# Redesigning a minibinder for a GNAT family N-acetyltransferase

The target is a GNAT family N-acetyltransferase from Actinomycetes.

Target sequence: MLLDGEPFGLVQRCRLADYPEYLAELVEQADVPEGAVSVDYLIGDPRRAGRGLGTLMLRAVIEATWSDHPDATAMLVPVHVGNTASWRALEKAGMRRVAEVSLEPDNPLDDRAHHLYRIDRPAGDLMT

Starting binder: GIPIDLKKKYGDVIMFPFDPDDPPPYEIIVIFPSPISIEELKKALRELLKSPEARNSRRLARIAKALLEHLERQS

Predicted complex (target, then binder):
Amino acid sequence: MLLDGEPFGLVQRCRLADYPEYLAELVEQADVPEGAVSVDYLIGDPRRAGRGLGTLMLRAVIEATWSDHPDATAMLVPVHVGNTASWRALEKAGMRRVAEVSLEPDNPLDDRAHHLYRIDRPAGDLMT
Amino acid sequence: GIPIDLKKKYGDVIMFPFDPDDPPPYEIIVIFPSPISIEELKKALRELLKSPEARNSRRLARIAKALLEHLERQS
Repeated sequence: MLLDGEPFGLVQRCRLADYPEYLAELVEQADVPEGAVSVDYLIGDPRRAGRGLGTLMLRAVIEATWSDHPDATAMLVPVHVGNTASWRALEKAGMRRVAEVSLEPDNPLDDRAHHLYRIDRPAGDLMT
Repeated sequence: GIPIDLKKKYGDVIMFPFDPDDPPPYEIIVIFPSPISIEELKKALRELLKSPEARNSRRLARIAKALLEHLERQS
């Protein structure tokens, strides 16, 4: 039960170069640009995700990433294929599906099937 | 640091990075649609850890616990 019913988002962000085993696994299955970052995110109440919070959260995180990591070139996000709310939020935030990848699932009851989403740093942000 | 533009544009955005000199470097970012105190955040994290979502996500449980422990050291 959430405090006061307020929804919240929780995001782990990392540079893929800092996780060489994970990076190697992705490179075998997809194009991974130099300087890529990734996020893993959860919204505490799935019912509130339908109010656009997931999309808003992801757009905020993406925008912040270009500012926080000036050398970041792209963001790549794997999401389990069954997590429809999550990958729809990625699409609405401007990310594109670029691959199907086999990865260890976060929920041990899921299979390994993931969509891989990508967004590149805008050319204008590279000037700032 | 906490992105100022996110706070103005998307409500309260609180960033709690772990020190990159100790563990594998990653950042934890907490997003709320409206301002929230640290104590309200602690309470929300405790409730999240009791939820079915935390039981079904090893990563969520680990991240939420790490953030809660970090916040408790600051008080």

All structures and outcomes here are computed rather than measured, with effects on binding inferred from the interfaces of predicted complexes.

## E27K and R58H

E27K with R58H gives a large predicted loss, so the starting binder remains the working design. Binder E27 pairs its backbone with target R13, forms a salt bridge with that arginine and hydrogen-bonds to target H69. Binder R58 hydrogen-bonds to target P105 and D106. The variant cannot be placed reliably on the target. A lysine facing R13 would plausibly turn attraction into repulsion, though R58H may contribute.

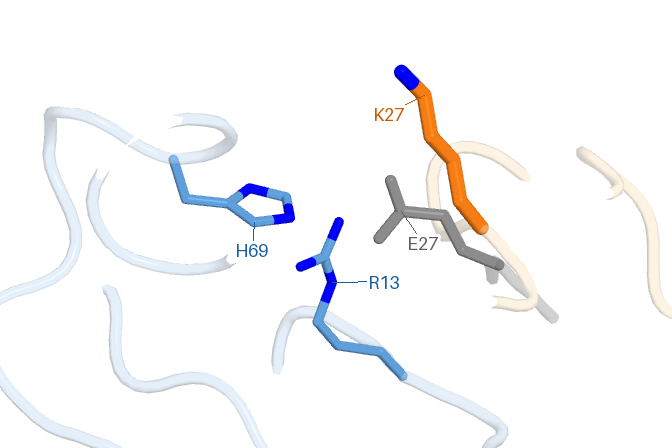
E27K beside target R13 and H69, with the old side chain gray, the new one orange and target residues blue. Only one of the repeated predictions is pictured each time, with dashes for its possible hydrogen bonds; the description keeps to bonds found in a majority of the models.

## P17R and P24A

With P17R and P24A, the binder is predicted to bind better, and both changes are kept. Neither proline has a stable target contact, nor does A24, while the new R17 sits near the like-charged target R13. Elsewhere, binder K8 gains a salt bridge to target D68, and binder Y10 and M15 take over from L6 against target A64 and A60. The benefit may be indirect, since the changed residues' contacts do not explain it.

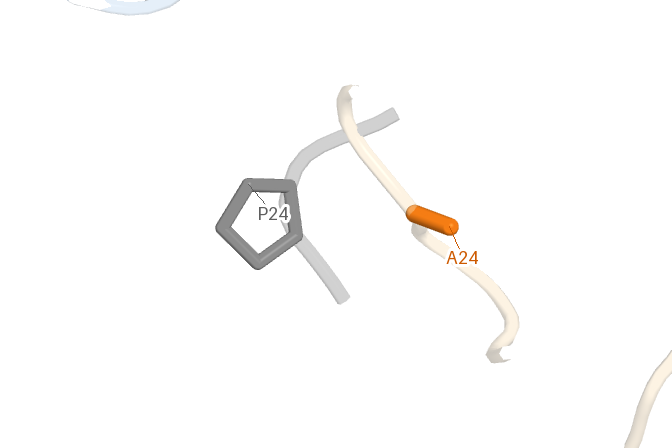
P24A, with the old binder laid onto the new pose and no target residue near enough to draw.

## Y26R and I29V

The variant carrying Y26R and I29V is predicted to bind far worse and is dropped. In the working design, Y26 rests against target Q12, while I29, in the binder's third strand, pairs with the backbone of target V11 and leans on R13. No dependable complex emerges afterward. Added positive charge near target R13 or reduced packing along the strand could be responsible.

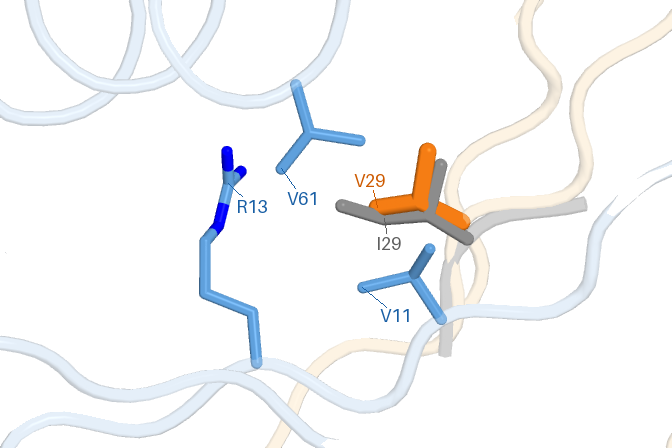
I29V with target V11, R13 and V61.

## I31V, F32S and K43R

Together, I31V, F32S and K43R bring a predicted gain and enter the working design. Binder V31 keeps the backbone hydrogen bond to target G9 and the contact with M57, but no longer reaches V61. Binder F32 lies against target F8, whereas S32 only grazes P7. In the binder's first helix, K43R gives up a salt bridge to target D4. These are mostly lost contacts, and they leave the gain unexplained.

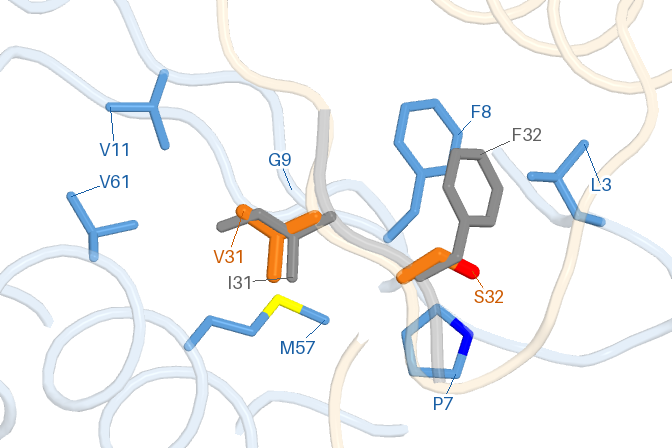
I31V and F32S among target residues including P7, F8, G9, M57 and V61.

## Y10V, V30L and P33L

Y10V, V30L and P33L produce a predicted loss, leaving the working design as it is. In the binder's first strand, position 10 shifts from target A64 to A60. Binder L30 settles against target F8, where V30 only skims F8 through L10. In the following loop, P33L trades target E6 for L53 while keeping P7. Farther away, binder R59 loses a salt bridge to target D106, a possible cost that cannot be traced to one change.

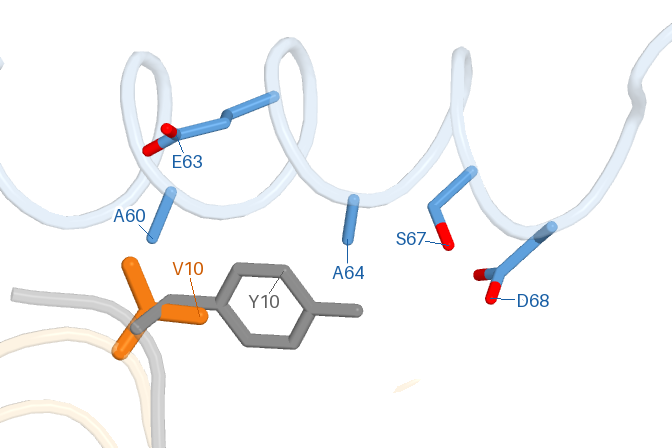
Y10V alongside target A60, E63, A64, S67 and D68.

## V30S and V31T

For V30S plus V31T, the predicted loss is large, and both valines stay. Binder V30 has only glancing contacts, but V31 bonds to the backbone of target G9 and nestles against M57. The variant has no trustworthy bound arrangement. Threonine is about the size of valine, so polarity is a reasonable suspect: hydroxyls are costly to bury without partners. Serine also favors a strand less than valine does.

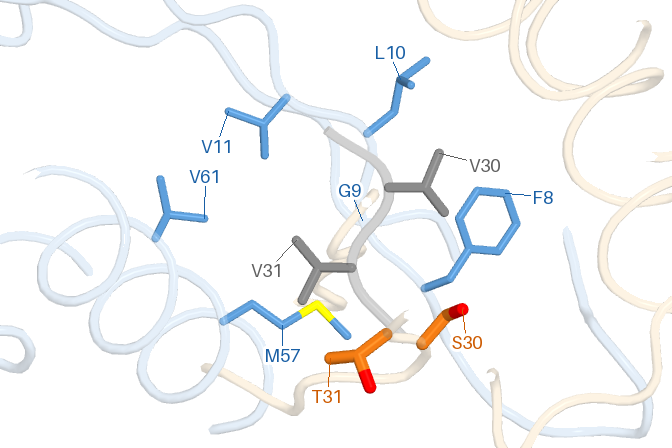
V31T and V30S laid onto the earlier design's pose, near target F8 through V11, M57 and V61.

## E27Q and N56K

The E27Q and N56K variant is predicted to bind worse and is set aside. Binder Q27 retains the backbone pairing with target R13 and hydrogen-bonds to R13 and H69, but a neutral amide cannot supply the salt bridge. In the binder's second helix, N56 sits against target N107, while K56 merely brushes D106 and N107. The result suggests that the charge at 27 matters, although N56K prevents a clean test.

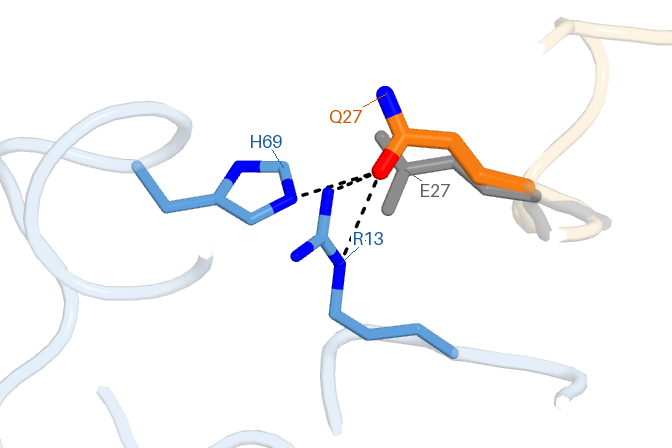
E27Q next to target R13 and H69.

## R17K and P25F

Combining R17K with P25F leads to a predicted loss, so neither is retained. Binder K17 remains near target R13 and adds a salt bridge to D68. Binder P25 fits against target D18, but F25 makes only faint contact with Q12 and Y19. Binder R59 also loses its salt bridge to target D106. Proline may hold its loop in a shape worth more than the added ion pair.

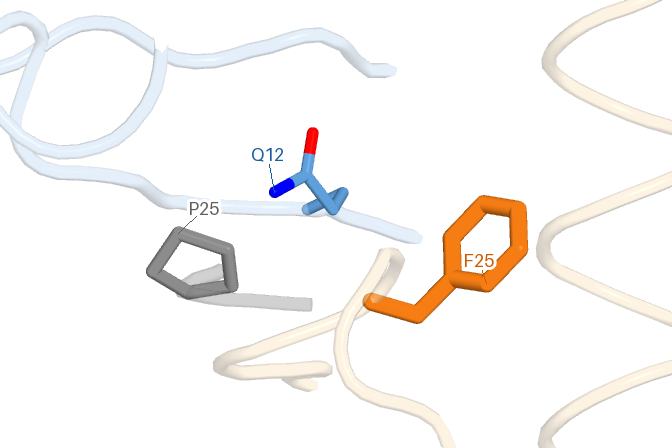
P25F near target Q12, with the old binder laid onto the new pose.

## A24P and L60M

A24P and L60M yield a predicted gain, and this variant becomes the working design. Where binder A24 has no lasting contact, the restored proline lies against target Y19 and hydrogen-bonds to it through the backbone. In the binder's third helix, M60 keeps leucine's contacts with target D40, Y41 and L42 and extends to L10 and V11. Methionine's flexible reach seems to suit this surface, but either change could account for the gain.

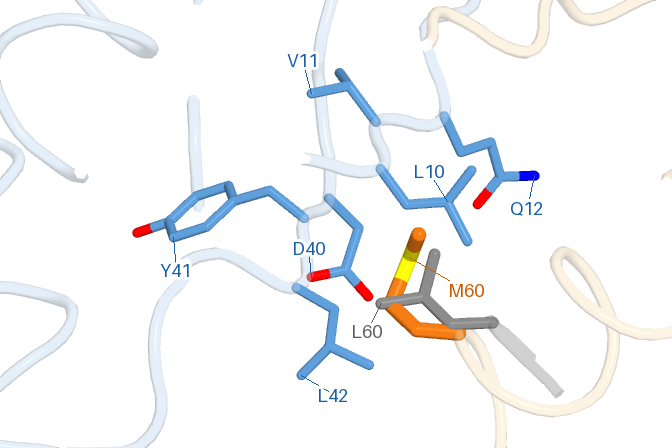
L60M with target L10, V11, Q12, D40, Y41 and L42.

## N56R and M60I

N56R with M60I leaves predicted binding about the same, and the working design keeps N56 and M60. Binder position 56 is marginal with either residue. I60 holds on to target Y41 and L42 but lets go of L10, V11 and D40. Meanwhile, binder S57 and R59 regain polar contacts with target D106, which may compensate. Methionine's wider reach therefore does not look indispensable.

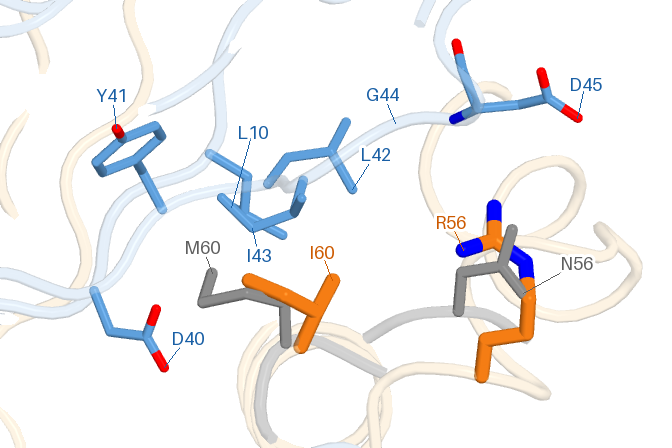
M60I and N56R with target L10 and D40 through D45.

## Y10V, M15L, I36A and E47R

The combination of Y10V, M15L, I36A and E47R is predicted to bind better and is carried forward. Along the target helix, binder position 10 moves from A64 to A60 and E63, while binder L15 keeps A60 and V61 but loses A64. I36A gives up target L3 for a light touch on P7. Binder R47 forms a salt bridge with target E6, where E47 has no regular partner, and binder V31 adds a backbone bond to target F8.

The complementary charge and extended strand pairing are plausible contributors. Y10V also appears in an earlier losing variant, so its own effect remains open.

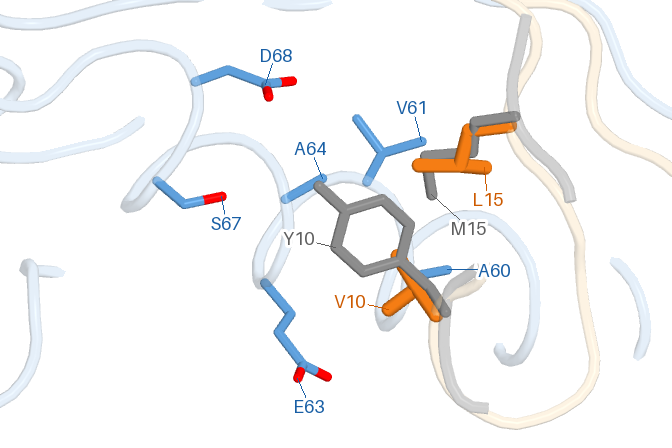
M15L and Y10V beside target residues including A60, V61, E63 and A64.

## P33N and A44M

Predicted binding after P33N and A44M is essentially unchanged, and neither is adopted. Binder P33 contacts target G5, E6 and F8, of which N33 retains only F8. Binder position 44 meets target P7 as either alanine or methionine, so the longer side chain finds no new partner. Both sites appear to have some tolerance.

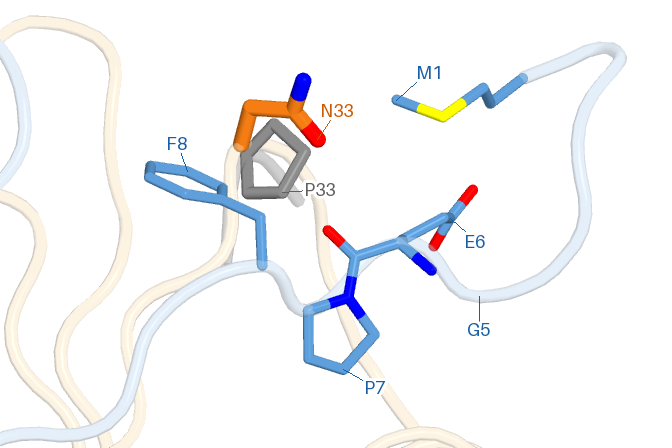
P33N with target M1 and G5 through F8.

## S32W, A44L and M60V

S32W, A44L and M60V cause a large predicted loss and are discarded. Binder S32 and A44 both contact target P7, whereas W32 meets F8 and L44 meets L3 and F8. Binder V31 loses its backbone bond and packing with target F8, perhaps because the added bulk disturbs the paired strands. Of the broad target patch under binder M60, valine retains only L42. Crowding at one site and underfilling at the other could both matter.

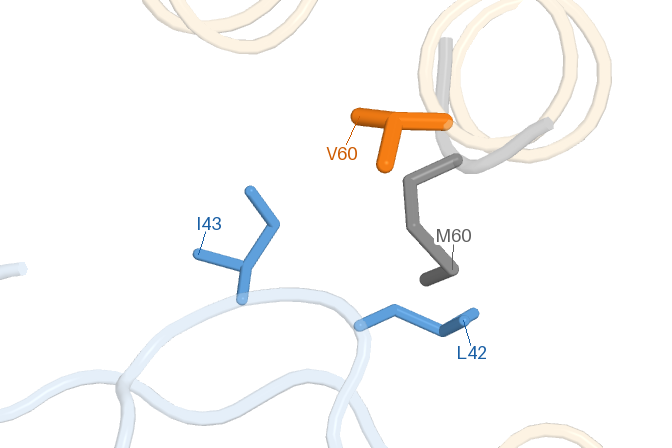
M60V near target L42 and I43, with the old binder laid onto the new pose.

## K8H, P25E and E53D

With K8H, P25E and E53D, the binder is predicted to bind worse, so the working design stands. Binder H8 lacks lysine's hydrogen bond to target S67 and salt bridge to D68. Binder E25 touches target Y19, but the contact with D18 disappears, as do the loop's backbone bonds to Y19. Binder E53 lies against target L42 and P46, while the shorter D53 hardly reaches L42 and I43. Each change removes something, so the cost may be shared.

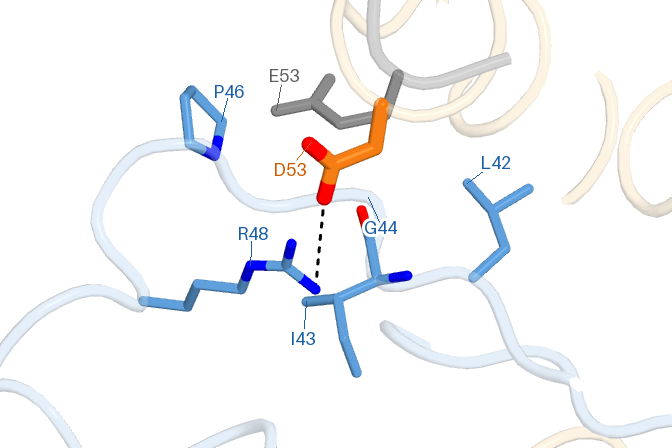
E53D with target L42, I43, G44, P46 and R48.

## E27Y, I29D, E53W and R58M

Making E27Y, I29D, E53W and R58M together results in a large predicted loss, and none is kept. The binder adopts a different pose. Its Y27 loses the bonds to target R13 and H69, and its D29 no longer pairs with target V11. Binder W53 lies on target G44 through P46, and M58 preserves arginine's contacts with target D106 and P108. Disrupted strand pairing is the likeliest explanation, consistent with aspartate being a poor strand former.

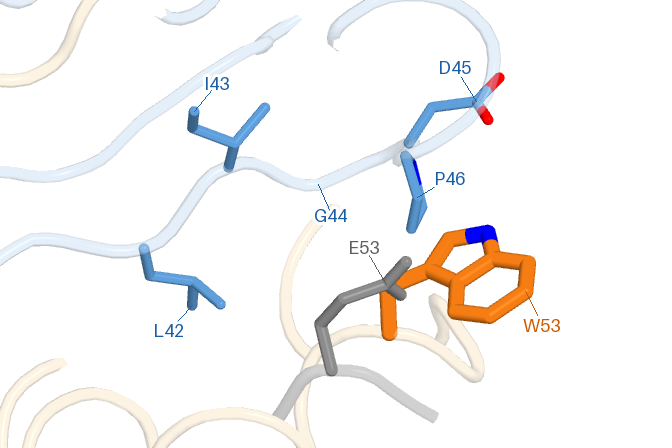
E53W beside target L42 through P46.

## P25A, A44K, L45N and L48W

The P25A, A44K, L45N and L48W variant is predicted to bind much worse and goes no further. Beforehand, binder P25 contacts target D18 and Y19, while binder A44, L45 and L48 meet target P7, L10 (lightly) and L42, respectively. The new complex is too uncertain to read contacts from. Lysine and asparagine may spoil a nonpolar face of the first helix, but these changes cannot be separated here.

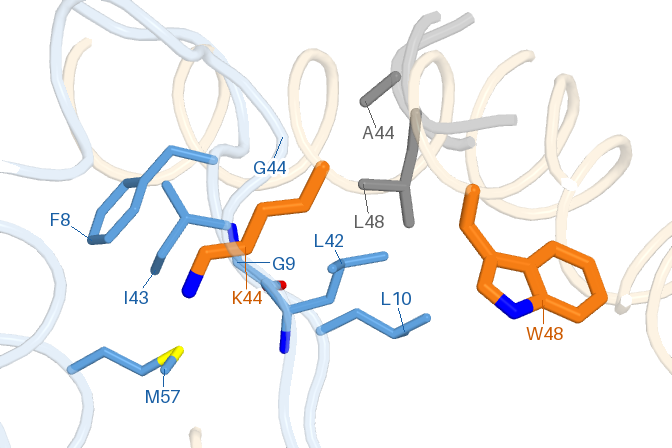
L48W and A44K laid onto the earlier design's pose, with target F8 through L10, L42 through G44 and M57.

## E40Q and L48W

E40Q paired with L48W gives a predicted gain, and both join the working design. Binder E40 only grazes target P7, and Q40 has no persistent contact. Binder L48 touches target L42, whereas W48 spreads across P7, F8, G9, L10 and G44. Glycines leave backbone exposed, which could suit a broad, flat indole ring. The contacts point to tryptophan, although E40Q may help. Its success here suggests that the preceding loss involves the accompanying changes.

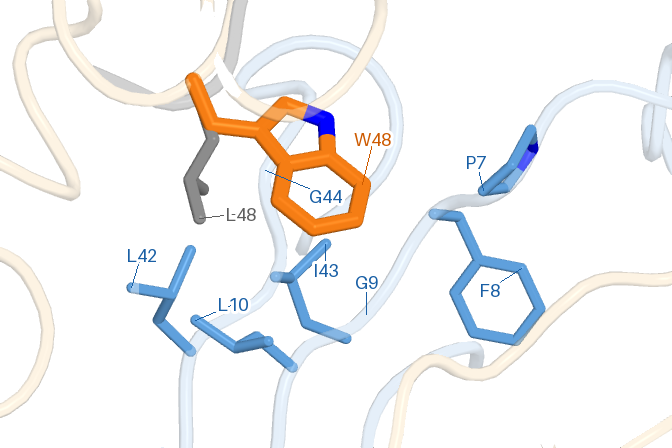
L48W with target P7 through L10 and L42 through G44.

## The resulting design

The E40Q and L48W variant is the best overall and is predicted to bind far better than the start, with a confidently modelled interface. It carries Y10V, M15L, P17R, I31V, F32S, I36A, E40Q, K43R, E47R, L48W and L60M, with position 24 back at proline.

Final sequence: GIPIDLKKKVGDVILFRFDPDDPPPYEIIVVSPSPASIEQLKRALRRWLKSPEARNSRRMARIAKALLEHLERQS

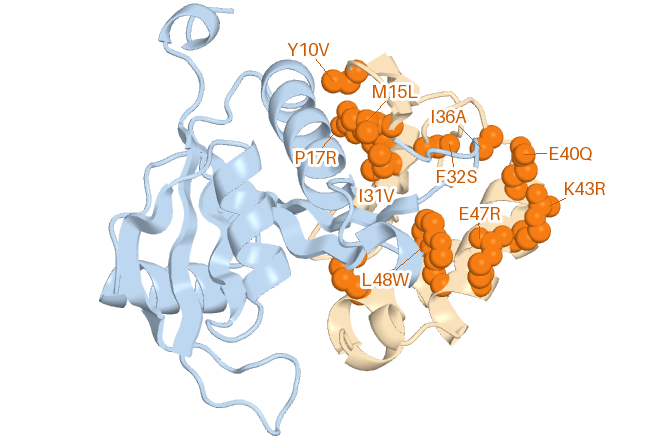
The whole final complex, with the target pale blue, the binder pale orange and side chains that differ from the start as orange spheres.

## What this target wants from a binder

The predictions favor a binder strand whose positions 27, 29 and 31 pair with the backbone of target R13, V11, G9 and F8. They prefer glutamate at 27, facing target R13 and H69, with isoleucine at 29 and valines at 30 and 31. Just before that strand, binder prolines 24 and 25 fit against target Y19 and D18.

Around the strand, nonpolar packing is favored: binder W48 over target P7 through L10, aliphatic residues at binder 10 and 15 against target A60, and methionine at binder 60 over target Y41 and L42, where isoleucine also seems tolerated. Positive side chains at binder 8, 47 and 59 complement target D68, E6 and D40, respectively.

The predictions disfavor removing the charge at binder 27, putting polar residues at 29 through 31 and replacing P25. They also disfavor bulk at both 32 and 44 combined with valine at 60, and polar residues at 44 and 45. Every variant changes several residues at once, so each single-position preference remains an inference.